Engineer: How does an antibody grip a surface where lysines and other polar groups, costly to pull out of water, lie among small hydrophobic patches? That is the problem on bacterial small ribosomal subunit protein uS8.

The target is: MMTDPIADMLTRIRNAHLALHKEVSVPSSKMKEAIAAILKQEGYVDDVTVEDRNINIQLKYFKGKPAIEGLKRMSKPGRRVYVGAHEIPRVQNGLGICILSTSHGVLAGDKAHQMKVGGELLCEIW

The starting Fv is: VH: QVQLVQSGAEVKKPGASVKVSCKAFGYSFTYYIIHWVRQAPGQGLEWVGWIDPKNGNTNYAQKFQGRVTMTRDTSISTAYMELSRLRSDDTAVYYCARIPESLYSLGIWGQGTMVTVSS VL: DIQMTQSPSSVSASVGDRVTIACRASESIGAYLNWYQQRPGKAPQLLIYAALFLQSGVPSRFSGSGSGTDFTLTINSLQPEDFATYYCQQSYGLSLTFGGGTKLEIK

Backbone model:
Amino acid sequence: MMTDPIADMLTRIRNAHLALHKEVSVPSSKMKEAIAAILKQEGYVDDVTVEDRNINIQLKYFKGKPAIEGLKRMSKPGRRVYVGAHEIPRVQNGLGICILSTSHGVLAGDKAHQMKVGGELLCEIW
Amino acid sequence: QVQLVQSGAEVKKPGASVKVSCKAFGYSFTYYIIHWVRQAPGQGLEWVGWIDPKNGNTNYAQKFQGRVTMTRDTSISTAYMELSRLRSDDTAVYYCARIPESLYSLGIWGQGTMVTVSS
Amino acid sequence: DIQMTQSPSSVSASVGDRVTIACRASESIGAYLNWYQQRPGKAPQLLIYAALFLQSGVPSRFSGSGSGTDFTLTINSLQPEDFATYYCQQSYGLSLTFGGGTKLEIK
């Protein structure tokens, strides 16, 4: 049993990058698929595929270093974090992103700001 | 079971208004946006707008701005779309739709409401 | 508004064929692209969300690909129940827009 599946996903990605792996597999869920799609869209990973109820993420490196420099779990099952549209953080002064769960679905922070919608702050990536 | 059930077919004359209802079952009505999409006979899908049932905020397609009003009644878990100053080219099936969990897509659809505008 | 252009507008194919449908956005929409199937007389059904993920219950012969402006829906080994109209739809902009549709006819 897993108490924070999103934290597990982020930890698997972090560990795979530290080991310089080409890819990482995480158990699939709609929430994790949405997060992975944003990672690909924002250029943090090379590719995302789904196979046998696992998400396979092709990890991206630039000049031998991980494209993802950091990942931070924000809202947790025991301590949820909610932000309004005007409280959406600018991660690393705009050099990173955050990901929110909103009534409009799972969105990158800049998309949520554009839509003037807040929600649960899931994670930050830089 | 998550379900959206719409009101029955309507026949209207040009210049009239129509109000279509969309009743939600099987989930907390205020958690998700309700979209409205229409389809004229033999034509493609056209987005009309959305309403956030939690606060009543709306966003309308530019084409319908000034003619459409979306409302909701949270006590009966029902969204409404009213279209005024009807024209014959407003003849269409009107659908309400909701996102599935965590996704910005239209995964749950009502059965559709045919609105016919004829003189 | 972001314009979505589908091609072809119709296609005729045989059971067992591989069919590919294209969708192009007038500006980059990242992966905010969905695909719908609509059978005659029915409401649309979500097939693919976020450009590449299958909705629950969708057969694995369907697949989506692409990002940015160019997207593809592929049906491998066409079945009789796949006779329908297919729409792409972007959810990147403040207004949603649909492609014009692709009618799949079985020979």
């Amino acid at each position: 049993m897993m108490t924070d599946p999103i934290a597990d996903m982020l930890t698997r990605i972090r560990n795979a990058h530290l080991a310089l792996h080409k890819e990482v597999s995480v158990p699939s869920s709609k929430m994790k698929e949405a997060i992975a799609a944003i990672l690909k869209q924002e250029g943090y990973v090379d590719d995302v595929t789904v196979e046998d109820r696992n998400i396979n993420i092709q990890l991206k490196y630039f000049k031998g270093k991980p494209a993802i420099e950091g990942l931070k779990r924000m809202s947790k099952p025991g301590r949820r974090v909610y932000v309004g549209a005007h409280e959406i953080p600018r991660v690393q002064n705009g050099l990173g992103i955050c990901i929110l769960s909103t009534s409009h679905g799972v969105l990158a922070g800049d998309k949520a700001h554009q839509m003037k919608v807040g929600g649960e702050l899931l994670c930050e990536i830089w | 079971q998550v379900q959206l059930v719409q009101s029955g077919a309507e026949v209207k004359k040009p210049g009239a208004s129509v109000k279509v209802s969309c009743k939600a079952f099987g989930y907390s009505f205020t958690y998700y946006i309700i979209h409205w999409v229409r389809q004229a006979p033999g034509q493609g899908l056209e987005w009309v707008g959305w309403i956030d049932p939690k606060n009543g905020n709306t966003n309308y397609a530019q084409k319908f701005q000034g003619r459409v009003t979306m409302t909701r009644d949270t006590s009966i878990s029902t969204a409404y779309m009213e279209l005024s100053r009807l024209r014959s080219d407003d003849t269409a099936v009107y659908y309400c739709a909701r996102i599935p969990e965590s996704l910005y897509s239209l995964g749950i659809w009502g059965q559709g409401t045919m609105v016919t505008v004829s003189s | 508004d972001i314009q979505m252009t589908q091609s072809p507008s119709s296609v005729s194919a045989s059971v067992g064929d591989r069919v590919t449908i294209a969708c192009r956005a007038s500006e980059s929409i990242g992966a905010y692209l969905n695909w719908y199937q609509q059978r005659p007389g029915k409401a649309p059904q979500l097939l693919i969300y976020a450009a590449l993920f299958l909705q629950s219950g969708v057969p694995s012969r369907f697949s989506g690909s692409g990002s940015g402006t160019d997207f593809t829906l592929t049906i491998n080994s066409l079945q009789p129940e796949d006779f329908a109209t297919y729409y792409c739809q972007q959810s990147y902009g403040l207004s949603l827009t649909f492609g014009g549709g692709t009618k799949l006819e079985i020979k």

Analyst: HC and LC mark the binder's heavy and light chains, each numbered sequentially. Every structure and outcome here is computed, and no experiment supports them.

Engineer: The first step pairs LC Y32L in CDR-L1 with LC F53I in CDR-L2. What happens?

Analyst: The pair is predicted to be deleterious, so the start remains our reference, the best design so far. Both substitutions trade aromatic rings for aliphatic groups, but neither design docks reliably enough for contacts to explain the result.

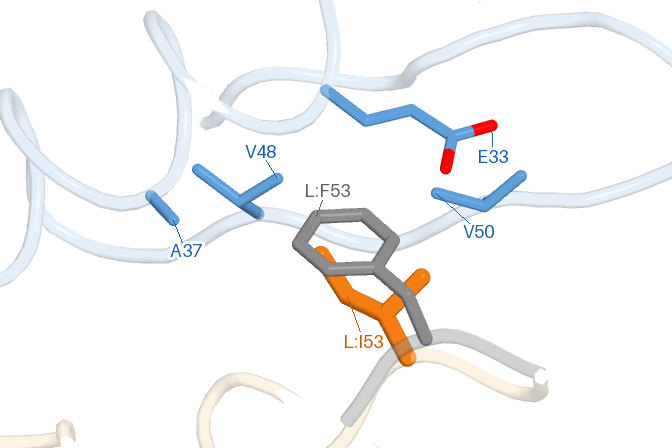
LC F53I is shown with target E33, A37, V48 and V50, with the old side chain gray, the new orange and the target's residues blue. Each close-up shows one of several predicted models, with close polar atoms joined by dashes; the text follows the consensus of the predictions, so the two can differ.

Engineer: What about HC D52I in CDR-H2 with HC I99F in CDR-H3?

Analyst: Computed binding goes down, and both are dropped. One removes a charge and the other adds bulk, but the placement remains uncertain and neither can be blamed alone.

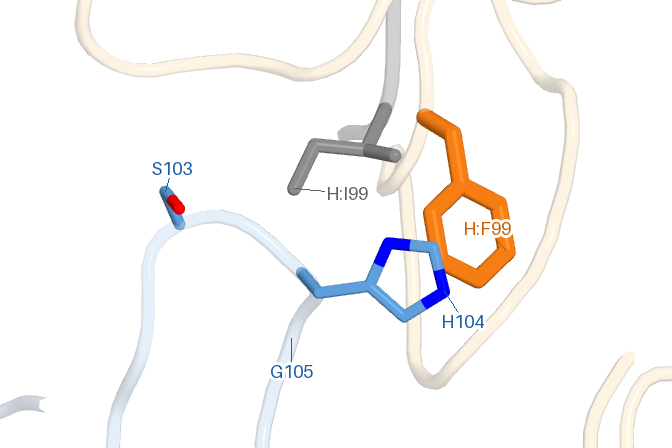
HC I99F is shown with target S103, H104 and G105.

Engineer: And HC I33A, in CDR-H1?

Analyst: This is a far better predicted binder and becomes the reference. Where no dependable pose existed, HC A33 now rests against target H104 and forms a backbone-to-backbone hydrogen bond with target S103. Branched isoleucine probably holds the main chains apart, while a methyl group lets them meet.

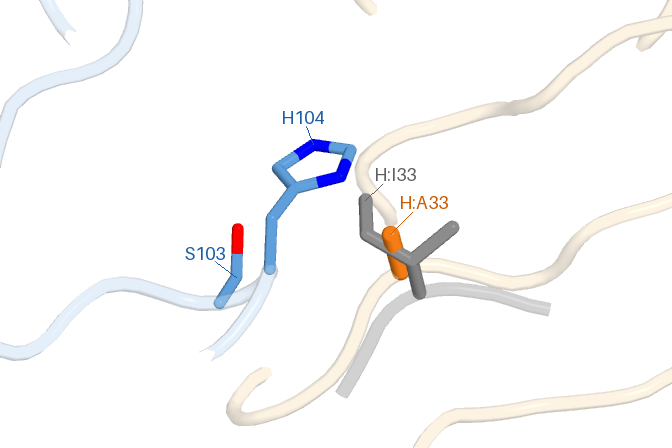
HC I33A is shown with target S103 and H104.

Engineer: Next door, what does HC Y32S do?

Analyst: Computed binding falls sharply, so tyrosine stays. Either residue only grazes target S103, so direct contact doesn't explain it. A hydrogen bond from LC S56 to target K30 also disappears. The ring may support the shape of its own loop.

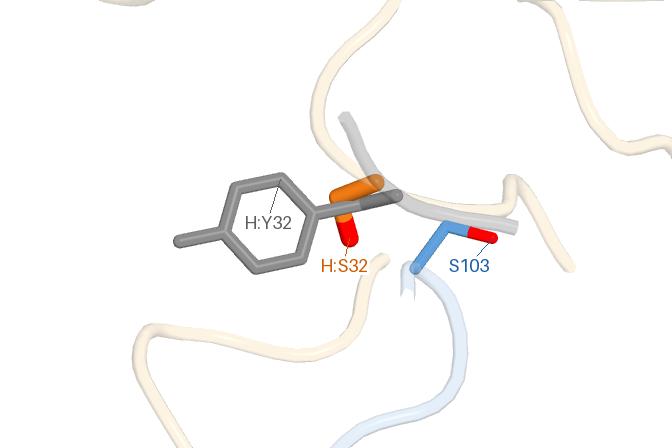
HC Y32S is shown with target S103.

Engineer: Suppose we combine LC F53W with LC L94M in CDR-L3.

Analyst: That is expected to be a weaker binder, and neither is kept. LC F53 lies against target A37, V48 and V50, whereas tryptophan loses V50. Methionine keeps leucine's contacts with target Q114 and M115, and the LC S56 bond is lost again. A poorer fit of the larger ring is plausible, though this step doesn't isolate it.

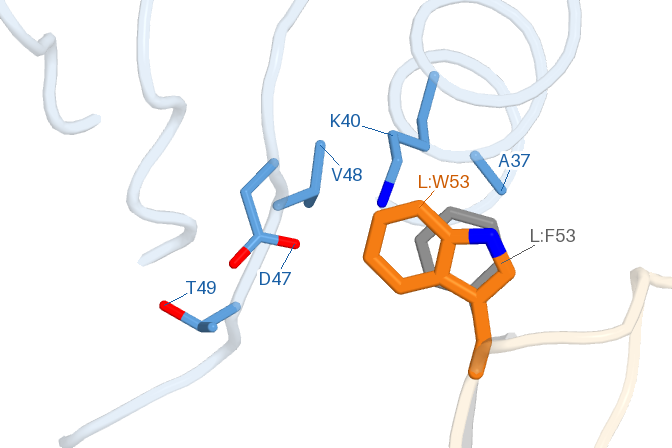
LC F53W is shown with target A37, K40 and V48, with the old binder overlaid on the new pose.

Engineer: How does a charge reversal in CDR-H3, HC E101R, fare?

Analyst: It is predicted to be strongly deleterious, so glutamate remains. Glutamate only brushes target K30. Arginine reaches target H104 and M115, but brings its positive charge near target K111. The pose shifts: HC I99 leaves target H104, and HC S102 trades its contact with target K30 and backbone hydrogen bond with V106 for packing along G105 to L107. Repulsion probably contributes to this rearrangement.

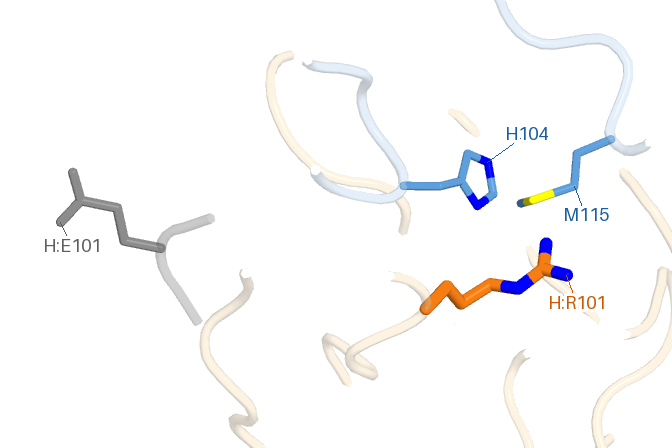
HC E101R is shown with target H104 and M115, with the old binder overlaid on the new pose.

Engineer: What comes of LC A31L, in CDR-L1?

Analyst: Computed binding goes up, making this the reference. Alanine touches only target Q41. Leucine also lies against target K40, and its backbone hydrogen-bonds to Q41. Lysine's long hydrocarbon stem likely suits this nonpolar partner. The LC S56 bond vanishes here too, which suggests it is dispensable.

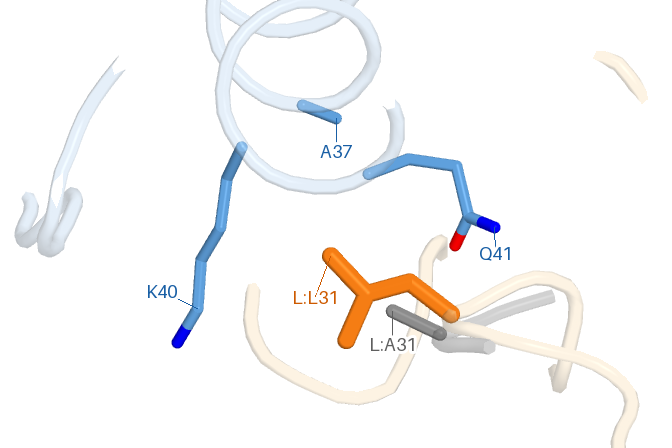
LC A31L is shown with target A37, K40 and Q41.

Engineer: And HC W50V, in CDR-H2?

Analyst: It gives a poorer predicted binder and is set aside. Both residues contact target H104, but valine presumably covers the histidine less well than a broad, flat indole.

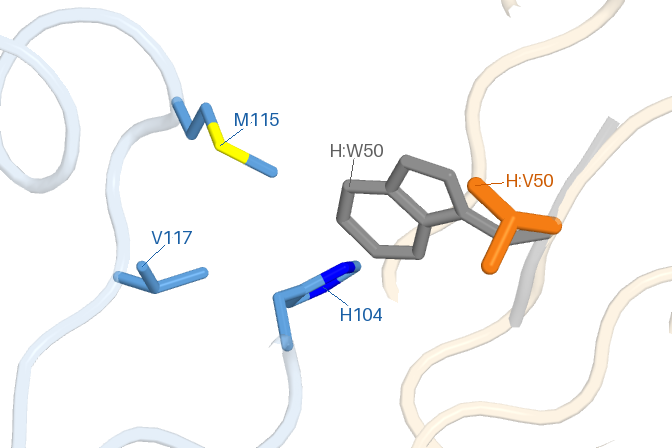
HC W50V is shown with target H104, M115 and V117.

Engineer: In the same loop, what about HC D52F?

Analyst: Computed binding drops steeply, so aspartate stays. Its hydrogen bond to target S103 gives way to mere packing, likely leaving a polar group covered but unpartnered. Isoleucine, in the earlier pair, cannot supply that side-chain bond either.

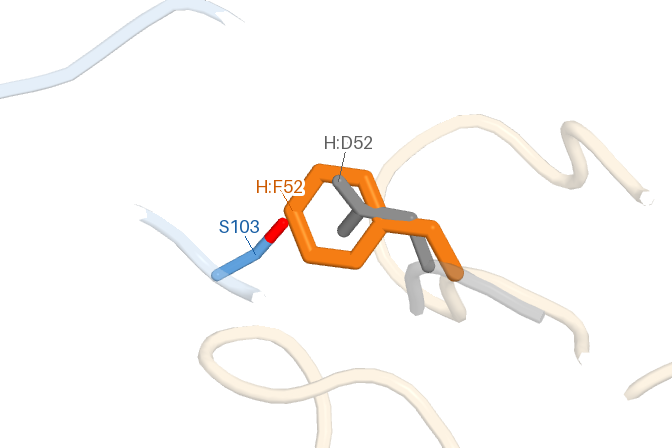
HC D52F is shown with target S103.

Engineer: What does LC G93M do in CDR-L3?

Analyst: A much weaker binder is expected, and glycine is retained. Both residues make only glancing contact with target K111, and LC Y49 even gains packing against target K30, so the contacts don't account for the loss. The loop may need a backbone shape that glycine adopts more easily.

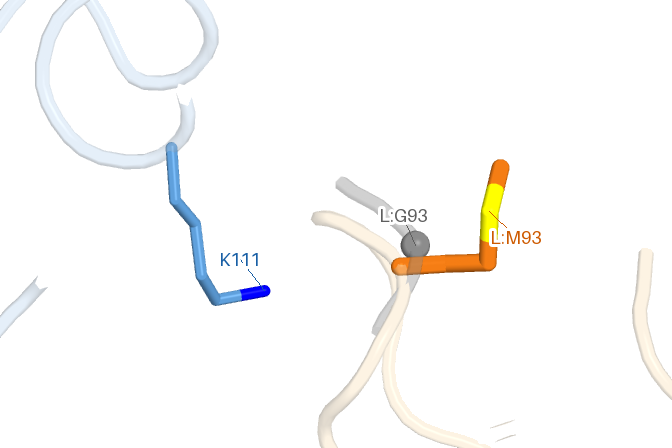
LC G93M is shown with target K111.

Engineer: How about LC Y32K?

Analyst: The substitution is predicted to be deleterious, and the reference holds. Tyrosine and lysine both contact target Q41. The ring may offer a better surface for the amide, which would also fit the earlier pair containing leucine here.

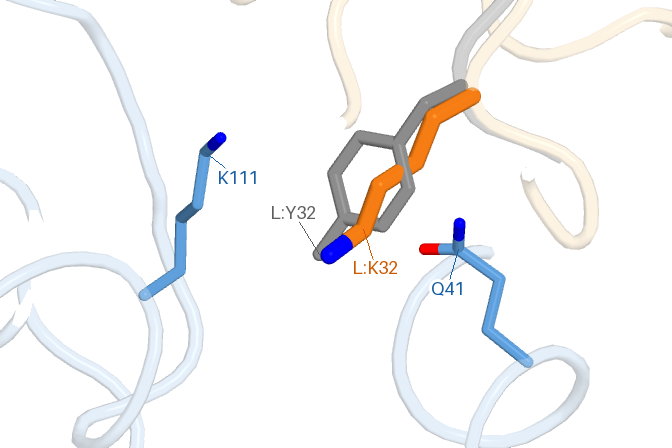
LC Y32K is shown with target Q41 and K111.

Engineer: Back in CDR-H3, what follows from HC S102A with HC L103Q?

Analyst: Together they are predicted to be beneficial, and both enter the reference. Alanine preserves serine's packing against target K30 and its backbone hydrogen bond with target V106. Glutamine touches K30 as leucine does, but also hydrogen-bonds to that lysine's backbone, and HC E101 now settles against K30 too. The added bond may help, but neither substitution can take the credit alone.

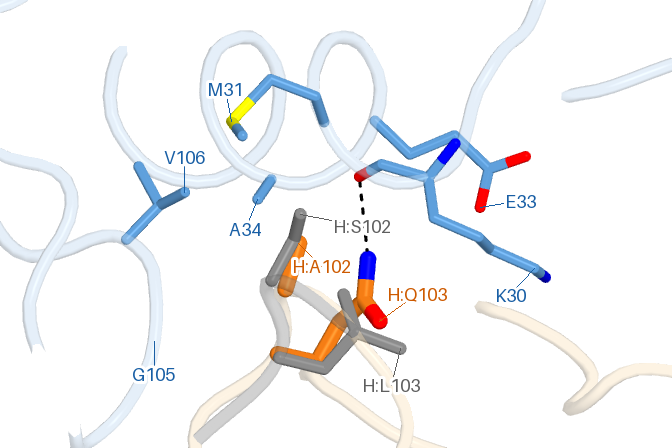
HC S102A and HC L103Q are shown with target K30, M31, E33, A34, G105 and V106.

Engineer: And if that glutamine changes, as HC Q103E?

Analyst: It is predicted to be neutral, so glutamine stays. Glutamate still lies against target K30 but, lacking an amide donor, loses the bond to its backbone. LC Y49 loses a hydrogen bond to target E33, while LC Y32 gains one to target Q41. These changes may offset each other, or the glutamine bond may matter little.

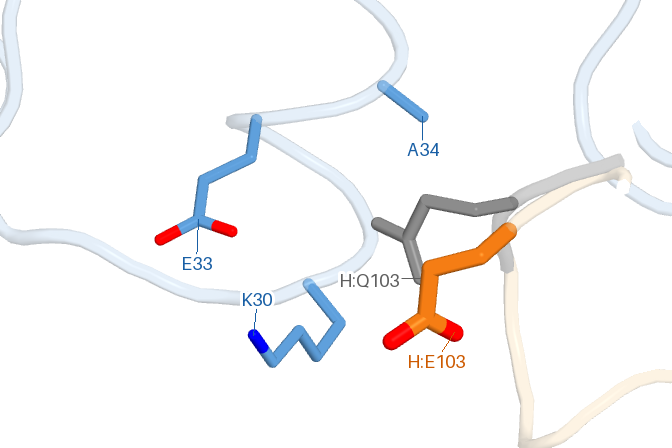
HC Q103E is shown with target K30, E33 and A34.

Engineer: What about HC Y31H, in CDR-H1?

Analyst: Computed binding is essentially unchanged, and the reference stands. Either ring only skims target S103, consistent with a peripheral position.

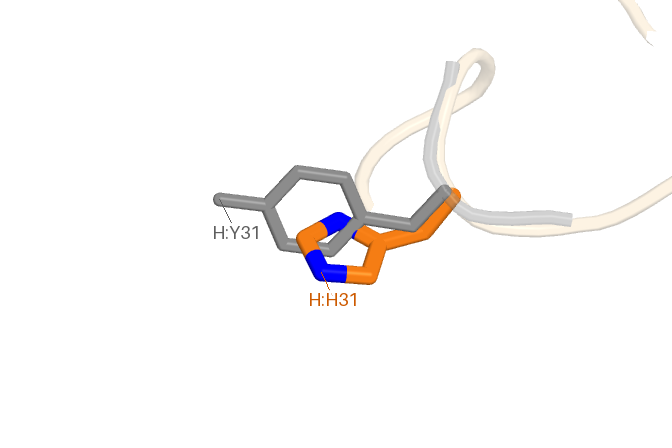
HC Y31H is shown with no target residue near enough to draw.

Engineer: Which design comes out best overall?

Analyst: The one carrying HC I33A, HC S102A, HC L103Q and LC A31L, a far better predicted binder than the start, with a confidently modelled interface.

Its sequence is: VH: QVQLVQSGAEVKKPGASVKVSCKAFGYSFTYYAIHWVRQAPGQGLEWVGWIDPKNGNTNYAQKFQGRVTMTRDTSISTAYMELSRLRSDDTAVYYCARIPEAQYSLGIWGQGTMVTVSS VL: DIQMTQSPSSVSASVGDRVTIACRASESIGLYLNWYQQRPGKAPQLLIYAALFLQSGVPSRFSGSGSGTDFTLTINSLQPEDFATYYCQQSYGLSLTFGGGTKLEIK

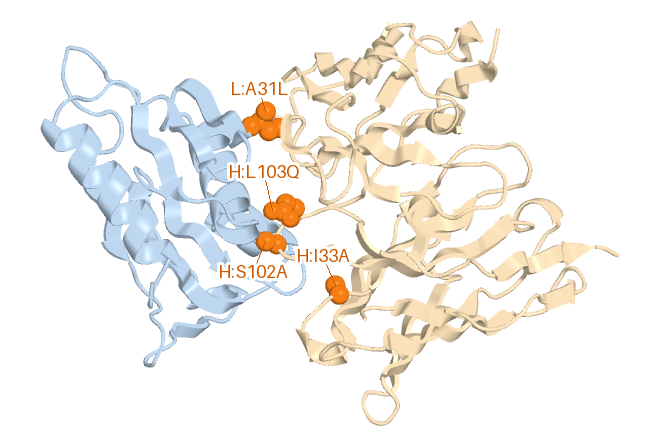
The final complex is shown with the target pale blue, the binder pale orange and the side chains that differ from the start as orange spheres.

Engineer: So what does this target want from a binder?

Analyst: The predictions favor close backbone pairing with target S103 and V106, through small residues at HC 33 and HC 102. Around these, HC D52 offers target S103 a polar partner, while HC W50, I99 and Y104 surround target H104 with aromatic and aliphatic surface. Near target K30, they favor glutamate at HC 101 and accept glutamine or glutamate at HC 103.

On the light chain, they favor leucine at LC 31 against target K40, tyrosine at LC 32 against target Q41, and probably phenylalanine at LC 53 on the hydrophobic patch. LC Y49 hydrogen-bonds to target K30 and E33, and the backbone of LC 91 to 93 holds target K111.

They argue against bulk at HC 33 or LC 93, positive charge near target K111, hydrophobic replacements for HC D52, and removing the rings of HC W50 or HC Y32, even though the latter scarcely meets the target.